# Fitting an antibody to the charged and hydrophobic surface of RelE

This site on RelE, an addiction module toxin from the Patescibacteria group, mixes two kinds of chemistry. Its strands carry aromatic and aliphatic side chains, while nearby loops and a helix carry charges of both signs. An antibody must cover the greasy surface without stripping water from charged groups and leaving them unpaired.

Target sequence: MQVIITPRVLKQYNRLPKTEQVKIKKKLLMLEQYPQEGKKLSGEYSELHSLKAWPYRIIYFIDNRQRKVYIVTISHRQGVYK

Starting antibody Fv: VH: QVQLQESGPGLVKPSETLSLTCTVSGFLNDPYQYHWVRQAPGKGLEWLGVIDVDGNADYNTPFTSRLTISVDTSKNQFSLKLSSVTAADTAVYYCARAVYLYIRHWGQGTLVTVSS VL: EIVLTQSPDFQSVTPKEKVTITCRASQSGDSHFHWYQQKPDQSPKLLIKHTDTLHSGIPSRFSGSGSGTDFTLTINSLEAEDAATYYCQQANPISSTFGQGTKLEIK

Computed backbone of the complex, before any changes:
Amino acid sequence: MQVIITPRVLKQYNRLPKTEQVKIKKKLLMLEQYPQEGKKLSGEYSELHSLKAWPYRIIYFIDNRQRKVYIVTISHRQGVYK
Amino acid sequence: QVQLQESGPGLVKPSETLSLTCTVSGFLNDPYQYHWVRQAPGKGLEWLGVIDVDGNADYNTPFTSRLTISVDTSKNQFSLKLSSVTAADTAVYYCARAVYLYIRHWGQGTLVTVSS
Amino acid sequence: EIVLTQSPDFQSVTPKEKVTITCRASQSGDSHFHWYQQKPDQSPKLLIKHTDTLHSGIPSRFSGSGSGTDFTLTINSLEAEDAATYYCQQANPISSTFGQGTKLEIK
């Protein structure tokens, strides 16, 4: 499947530390062959998947009709409060 | 349920900057994306732009030189600034929250009039 | 720039009739289509997501279909409360646009 990223997601990626960029890139390449590898989210997010790349997660949408994987966001761990 | 509420001046003079804030009753969080959409009186919906919780924004092409969208996660707010306004910018402005590509939650909208 | 053209702009309809609204995109592409309903002095409401999937709580008389550049919203047996303006939205990861709207009124 083709992995699609937006200018916004590319900006997220480019702001990551270099070591994290390498890790994220490997995960994105894996999604081309194994789009079902990520965990399916629950509730109102149930059409989305999450792939771990600690301390980040790749949130994505699988469009089986177009045979594409859309990267929604690269997010840091949930519930970050100071 | 989540609620979004627009706030800001209802009247702005031509050539000045239109400034609006959207307050979200829950947290600004992933995977949500936060949009601004406007509707001129008697007209259709016009998408302005989107921002994520990390502050990364995309803008509709006609607005790229005049529009800034920003986020303040500590206040659960995101904001719009539109510079150099004219009467053509008179509209109801909606803030909105999307779950990938479709808007599920809309604010009530606020009318901004650009007039002398 | 993708332009969405809805047809018709306006339609006066009788309850229980089948109503069809079309949305045509100026370009084919990697796009997802959604439909919204807006009643006077109200915010828009999501009806159909991803071309043909009803949003939670939307009556089954609403349906969506389409592919390529041509998309359709159907109201199978119109109810009086369906009088509103309907918008299609084309969205992809880098852009979003709305159709000009279709106003339905009850005869």

HC and LC mark the antibody's heavy and light chains, and numbering is sequential along each chain. Every structure, and every gain, loss or tie described here, is a computational estimate rather than a measurement. Each trial edits the working design, the best variant so far, and is compared with it.

## Trial 1: leucine in place of HC Tyr100

This CDR-H3 edit leaves predicted affinity about the same. Tyrosine rests against the target's strand residues Phe61, Tyr70 and Val72. Leucine keeps Phe61 but exchanges the other two for target Glu47 and Leu48, apparently an even trade here. Tyrosine stays.

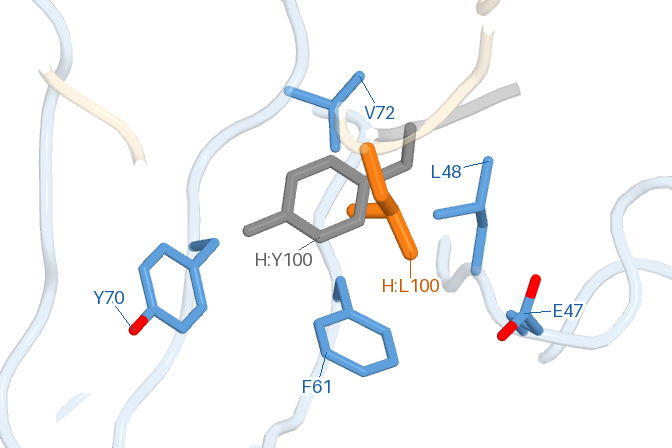
Leucine (orange) in place of HC Tyr100 (gray), with target Glu47, Leu48, Phe61, Tyr70 and Val72 (blue). In every panel, a dashed line is a polar contact in that particular model; the discussion ignores those that don't recur across predictions.

## Trial 2: serine in place of HC Asn29, histidine in place of HC Arg97

The pair gives a comparable predicted binder and is set aside. In CDR-H1, serine loses a glancing contact with target Tyr45, and in CDR-H3, histidine loses the salt bridge to target Glu44. A new bridge between HC Asp52 and target Arg8 may compensate.

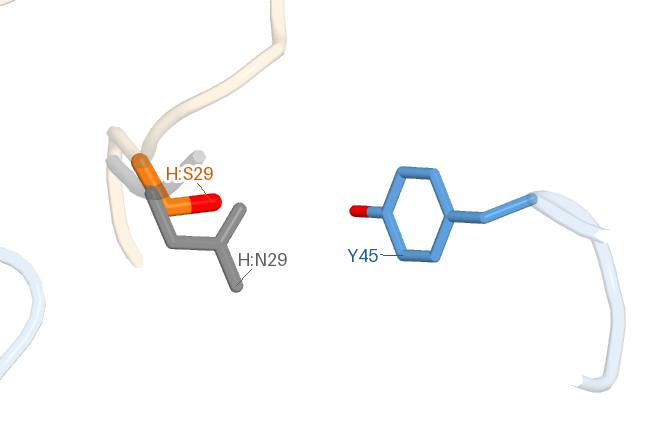
Serine in place of HC Asn29, with target Tyr45.

## Trial 3: tyrosines in place of HC Asp30 and HC Arg104

Predicted affinity holds level, and neither edit is kept. HC Tyr30, in CDR-H1, still lies against target Ser75, but the hydrogen bond moves from that serine to the backbone of target Tyr45. In CDR-H3, HC Tyr104 replaces a salt bridge to target Glu44 with a hydrogen bond. Both positions retain polar partners, which may explain the tolerance.

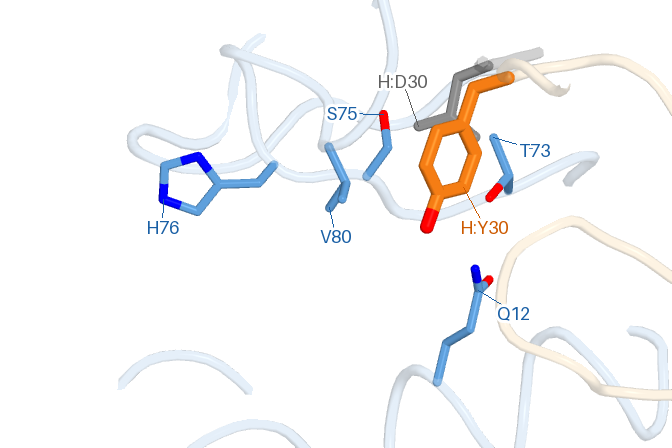
Tyrosine in place of HC Asp30, with target Thr73, Ser75 and His76.

## Trial 4: tryptophan in place of HC Pro31, glutamate in place of LC Asp30

This variant is expected to bind about as well as the working design, which stands. In CDR-H1, proline contacts target Tyr45 and Leu48, whereas tryptophan spans Leu41, Tyr45 and Ile59. The CDR-L1 glutamate preserves the salt bridge to target Lys68. Losses nearby may offset the bigger ring, as HC Tyr32 leaves target Glu44 and HC Tyr100 leaves target Phe61.

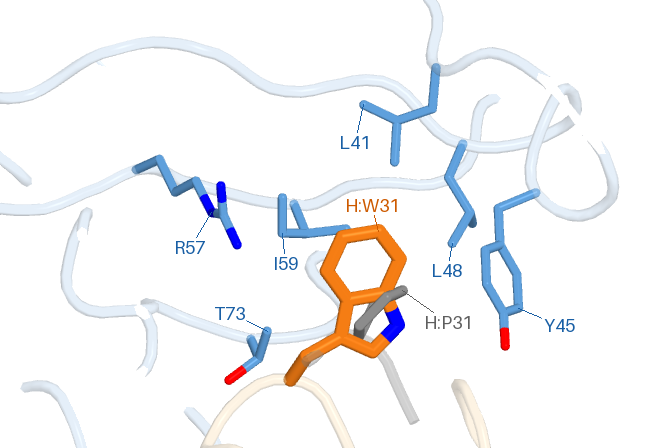
Tryptophan in place of HC Pro31, with target Leu41, Tyr45, Leu48 and Ile59.

## Trial 5: glutamate in place of HC Tyr102

Predicted affinity is essentially unchanged, so the edit is dropped. The CDR-H3 tyrosine touches and hydrogen-bonds to target Glu47, while glutamate puts a like charge beside it. HC Arg104 now forms a salt bridge with that target acid, perhaps easing the repulsion.

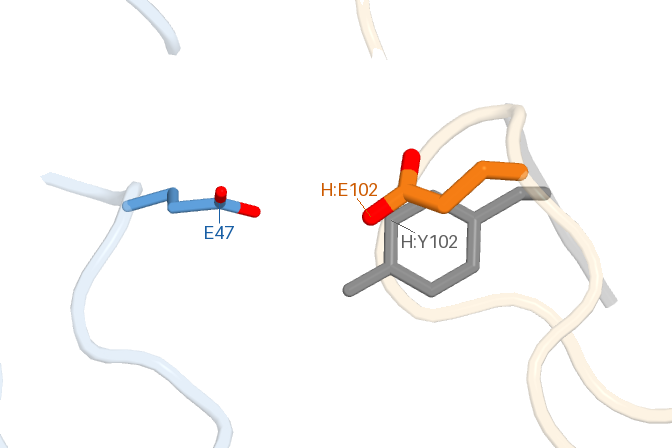
Glutamate in place of HC Tyr102, with target Glu47.

## Trial 6: tyrosine in place of HC Asp58, phenylalanine in place of HC Tyr100

The result is a better predicted binder, and both edits enter the working design. Phenylalanine keeps the contacts with target Phe61, Tyr70 and Val72, and may be easier to bury without a hydroxyl. The CDR-H2 tyrosine gives up a salt bridge to target Arg8 and only grazes Pro7 and Arg8, but HC Asp30 and HC Asp52 now pair with that arginine. Neither edit can be credited alone.

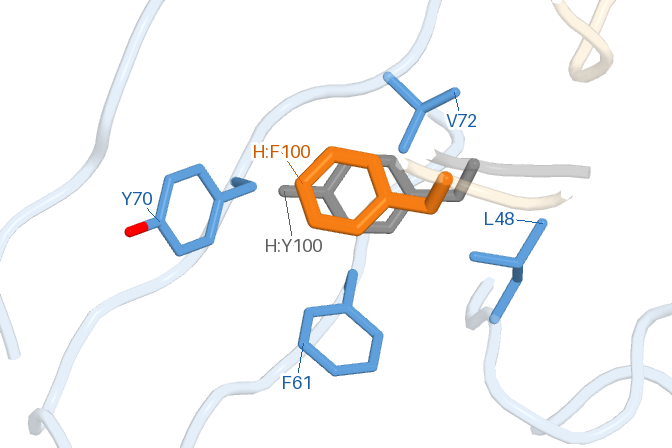
Phenylalanine in place of HC Tyr100, with target Leu48, Phe61, Tyr70 and Val72.

## Trial 7: serine in place of HC Tyr102

Predicted affinity is higher, and serine is carried forward. It hardly reaches target Glu47, losing tyrosine's packing and hydrogen bond, so the local contacts do not explain the gain. A smaller residue may let other loops settle: HC Phe27 now meets target Lys82, and HC Tyr32 regains a hydrogen bond to target Tyr45.

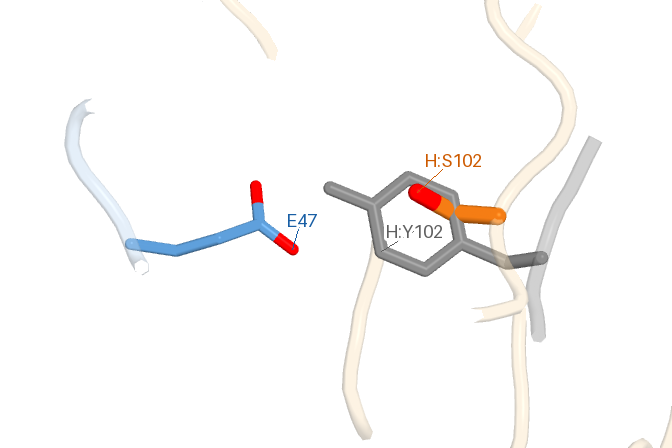
Serine in place of HC Tyr102, with target Glu47.

## Trial 8: alanine in place of HC Asp52, asparagine in place of LC His50

These edits make little difference to predicted affinity and are not retained. Alanine, in CDR-H2, loses the salt bridge to target Arg8 but still leans on it. Asparagine, in CDR-L2, stays against target Phe61 without histidine's hydrogen bond to target Glu47. Added packing elsewhere, including HC Asn56 against target Arg8, may balance the losses.

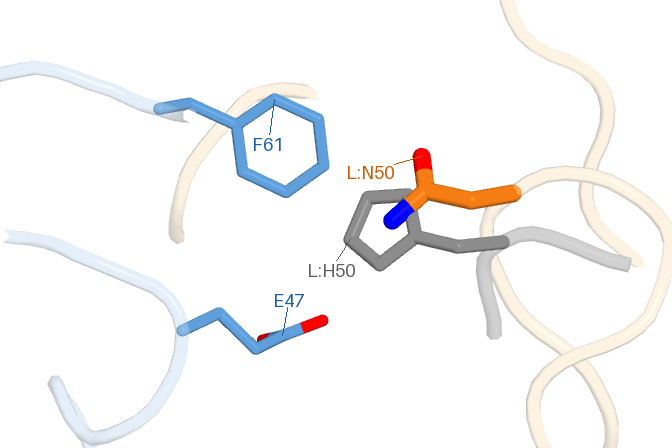
Asparagine in place of LC His50, with target Glu47 and Phe61.

## Trial 9: glycine in place of HC Asp52

The glycine variant is expected to be a weaker binder, so aspartate remains. Both the salt bridge and the packing with target Arg8 disappear. Since alanine is tolerated in the preceding pair, the cost may lie less in charge than in the missing side chain or a more flexible backbone.

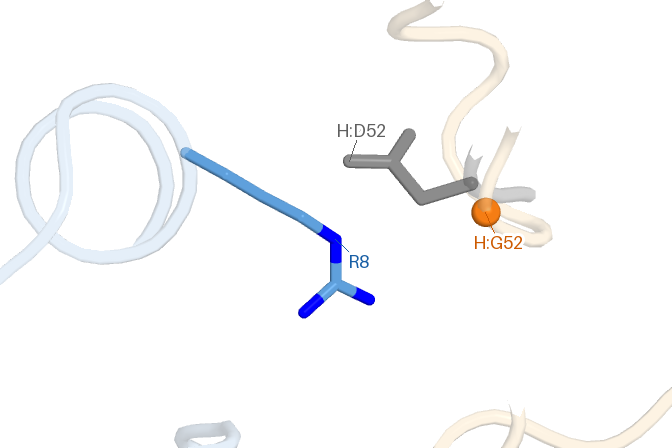
Glycine in place of HC Asp52, with target Arg8.

## Trial 10: isoleucine in place of HC Asn29, asparagine in place of HC Tyr32

Together these CDR-H1 edits yield a better predicted binder, the new working design. Isoleucine brushes target Tyr45, as its predecessor does, and also Val80. HC Asn32 keeps the hydrogen bond to target Tyr45 but sheds the ring's packing and the bond to target Glu44. The benefit may be indirect, since HC Val99 now sits against target Tyr45 and HC Phe100 against target Leu48.

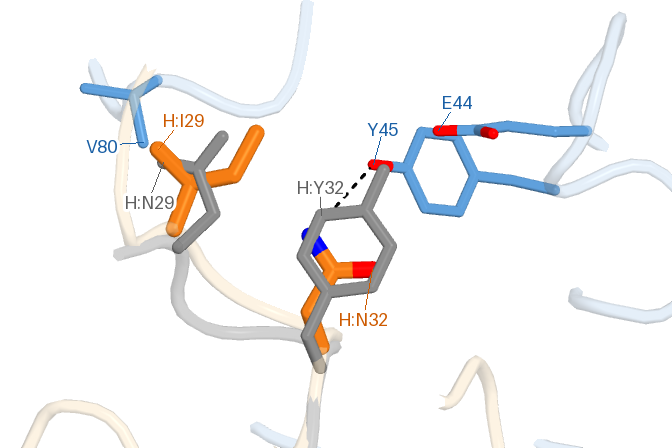
Isoleucine in place of HC Asn29 and asparagine in place of HC Tyr32, with target Glu44, Tyr45 and Val80.

## Trial 11: alanine in place of HC Val53, phenylalanine in place of LC His32

Predicted affinity is lower, and both edits are discarded. The CDR-H2 alanine loses a faint contact with target Arg8. In CDR-L1, phenylalanine covers target Phe61, Asp63 and Tyr70 as histidine does, but cannot hydrogen-bond to the aspartate. A backbone hydrogen bond between LC Ser31 and target Gln66 also goes. These polar losses are a plausible cause, though the edits are not tested separately.

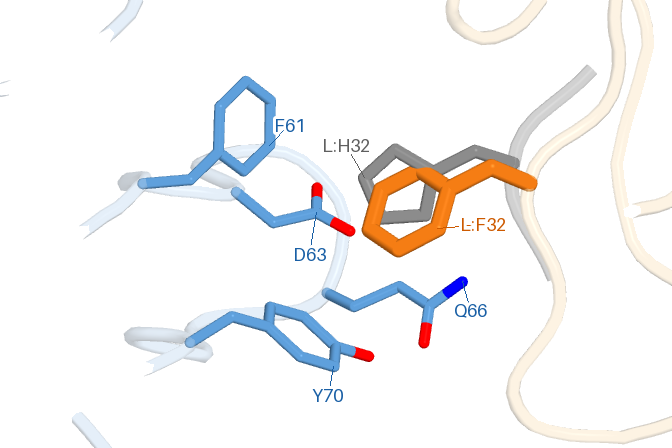
Phenylalanine in place of LC His32, with target Phe61, Asp63, Gln66 and Tyr70.

## Trial 12: leucine in place of HC Phe100

This is a far poorer predicted binder, and phenylalanine stays. Leucine holds target Leu48 and Phe61 and adds Glu47, but loses Tyr70 and Val72. The light chain also lets go of target Asp63 and Gln66. Leucine is neutral in trial 1, but there it replaces tyrosine among different neighbours. The interface may now depend more on the ring, including for the seating of CDR-L1.

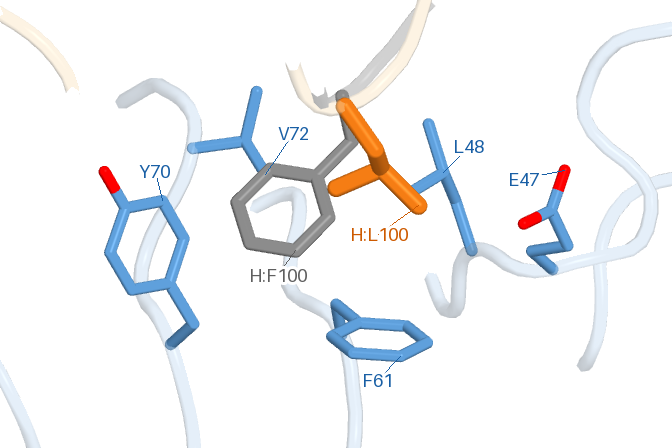
Leucine in place of HC Phe100, with target Glu47, Leu48, Phe61, Tyr70 and Val72.

## Trial 13: asparagine in place of HC Asp52, isoleucine in place of HC Asp54

Predicted affinity is much lower, leaving the working design unchanged. By now both CDR-H2 aspartates form salt bridges with target Arg8. Asparagine retains only packing, and isoleucine scarcely reaches the arginine. Trial 8 suggests that HC Asp52 can spare its charge, but removing both acids probably leaves the arginine poorly compensated.

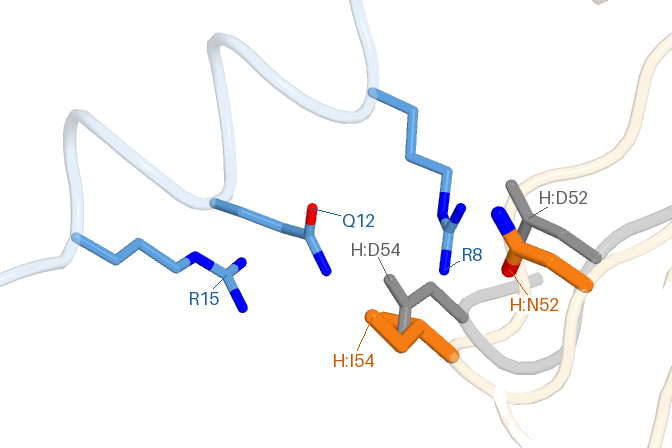
Asparagine in place of HC Asp52 and isoleucine in place of HC Asp54, with target Arg8, Gln12 and Arg15.

## Trial 14: tyrosine in place of HC Asn56

With this CDR-H2 edit, the antibody is expected to be a stronger binder, and tyrosine is kept. Asparagine hydrogen-bonds to target Lys11, whereas the ring lies across Pro7, Arg8 and Lys11 on the target helix. It probably suits the proline and the hydrocarbon stems of the two basic residues. Nearby, HC Tyr58 gains packing against target Pro7 and a hydrogen bond to the Arg8 backbone.

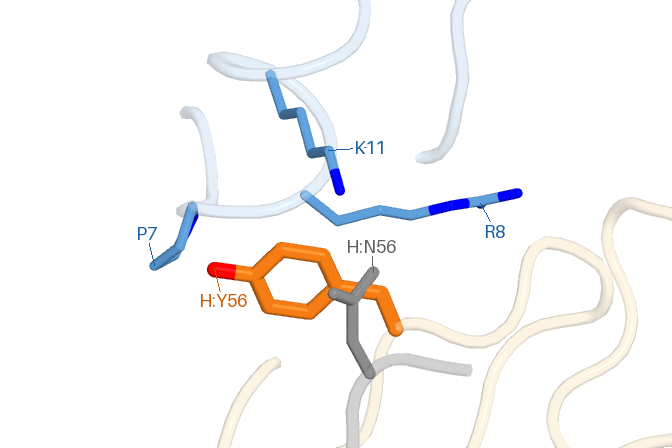
Tyrosine in place of HC Asn56, with target Pro7, Arg8 and Lys11.

## Trial 15: serine in place of HC Asp30, isoleucine in place of LC His32

The combination is a poorer predicted binder and is not adopted. Serine still hydrogen-bonds to target Thr73, but the salt bridge to target Arg8 becomes a hydrogen bond. Isoleucine keeps target Phe61 and loses Asp63. Either loss could matter. Trial 3 tolerates replacing HC Asp30, but before that residue pairs with the arginine.

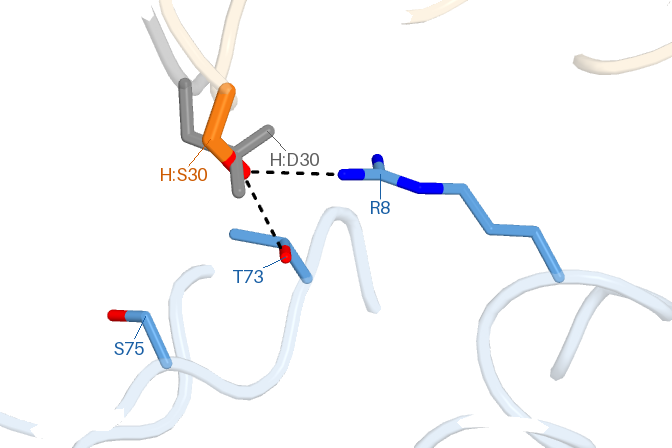
Serine in place of HC Asp30, with target Arg8, Thr73 and Ser75.

## The resulting design

The best design overall comes from trial 14: VH: QVQLQESGPGLVKPSETLSLTCTVSGFLIDPNQYHWVRQAPGKGLEWLGVIDVDGYAYYNTPFTSRLTISVDTSKNQFSLKLSSVTAADTAVYYCARAVFLSIRHWGQGTLVTVSS VL: EIVLTQSPDFQSVTPKEKVTITCRASQSGDSHFHWYQQKPDQSPKLLIKHTDTLHSGIPSRFSGSGSGTDFTLTINSLEAEDAATYYCQQANPISSTFGQGTKLEIK

It carries HC Ile29, Asn32, Tyr56, Tyr58, Phe100 and Ser102, with the light chain unchanged. Its predicted affinity is far higher than that of the start, and its interface is modelled with confidence.

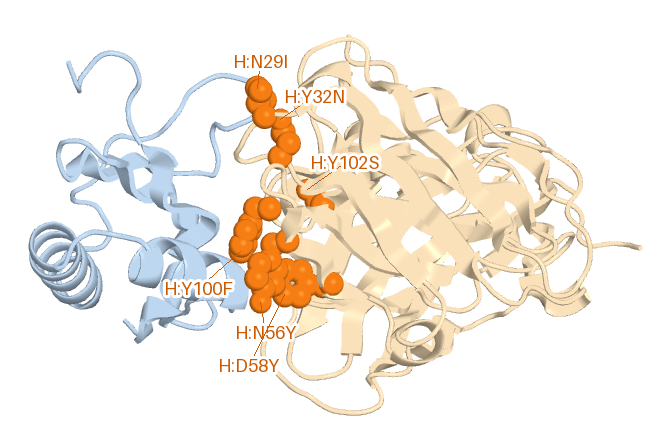
The whole final complex, with RelE pale blue, the antibody pale orange and side chains that differ from the start as orange spheres.

## What this target wants from a binder

The predictions favor phenylalanine at HC 100, covering target Leu48, Phe61, Tyr70 and Val72. On the helix, they favor acids at HC 30, 52 and 54 around target Arg8, with tyrosines at HC 56 and 58 alongside. Only the first of those tyrosines is tested alone.

Near the target's acidic loop, modest polar side chains fare well: serine at HC 102, and asparagine at HC 32 together with isoleucine at HC 29. HC Arg97, HC Arg104 and LC Lys49 supply countercharge to target Glu44 and Glu47, although each arginine appears replaceable in an early paired trial. At LC 32, the models prefer histidine, which can both lie against target Phe61 and hydrogen-bond to Asp63.

The predictions argue against glycine at HC 52, removing the acids at HC 52 and 54 together, and leucine at HC 100 in the later interface. On evidence from paired edits, they also disfavor a purely hydrophobic side chain at LC 32.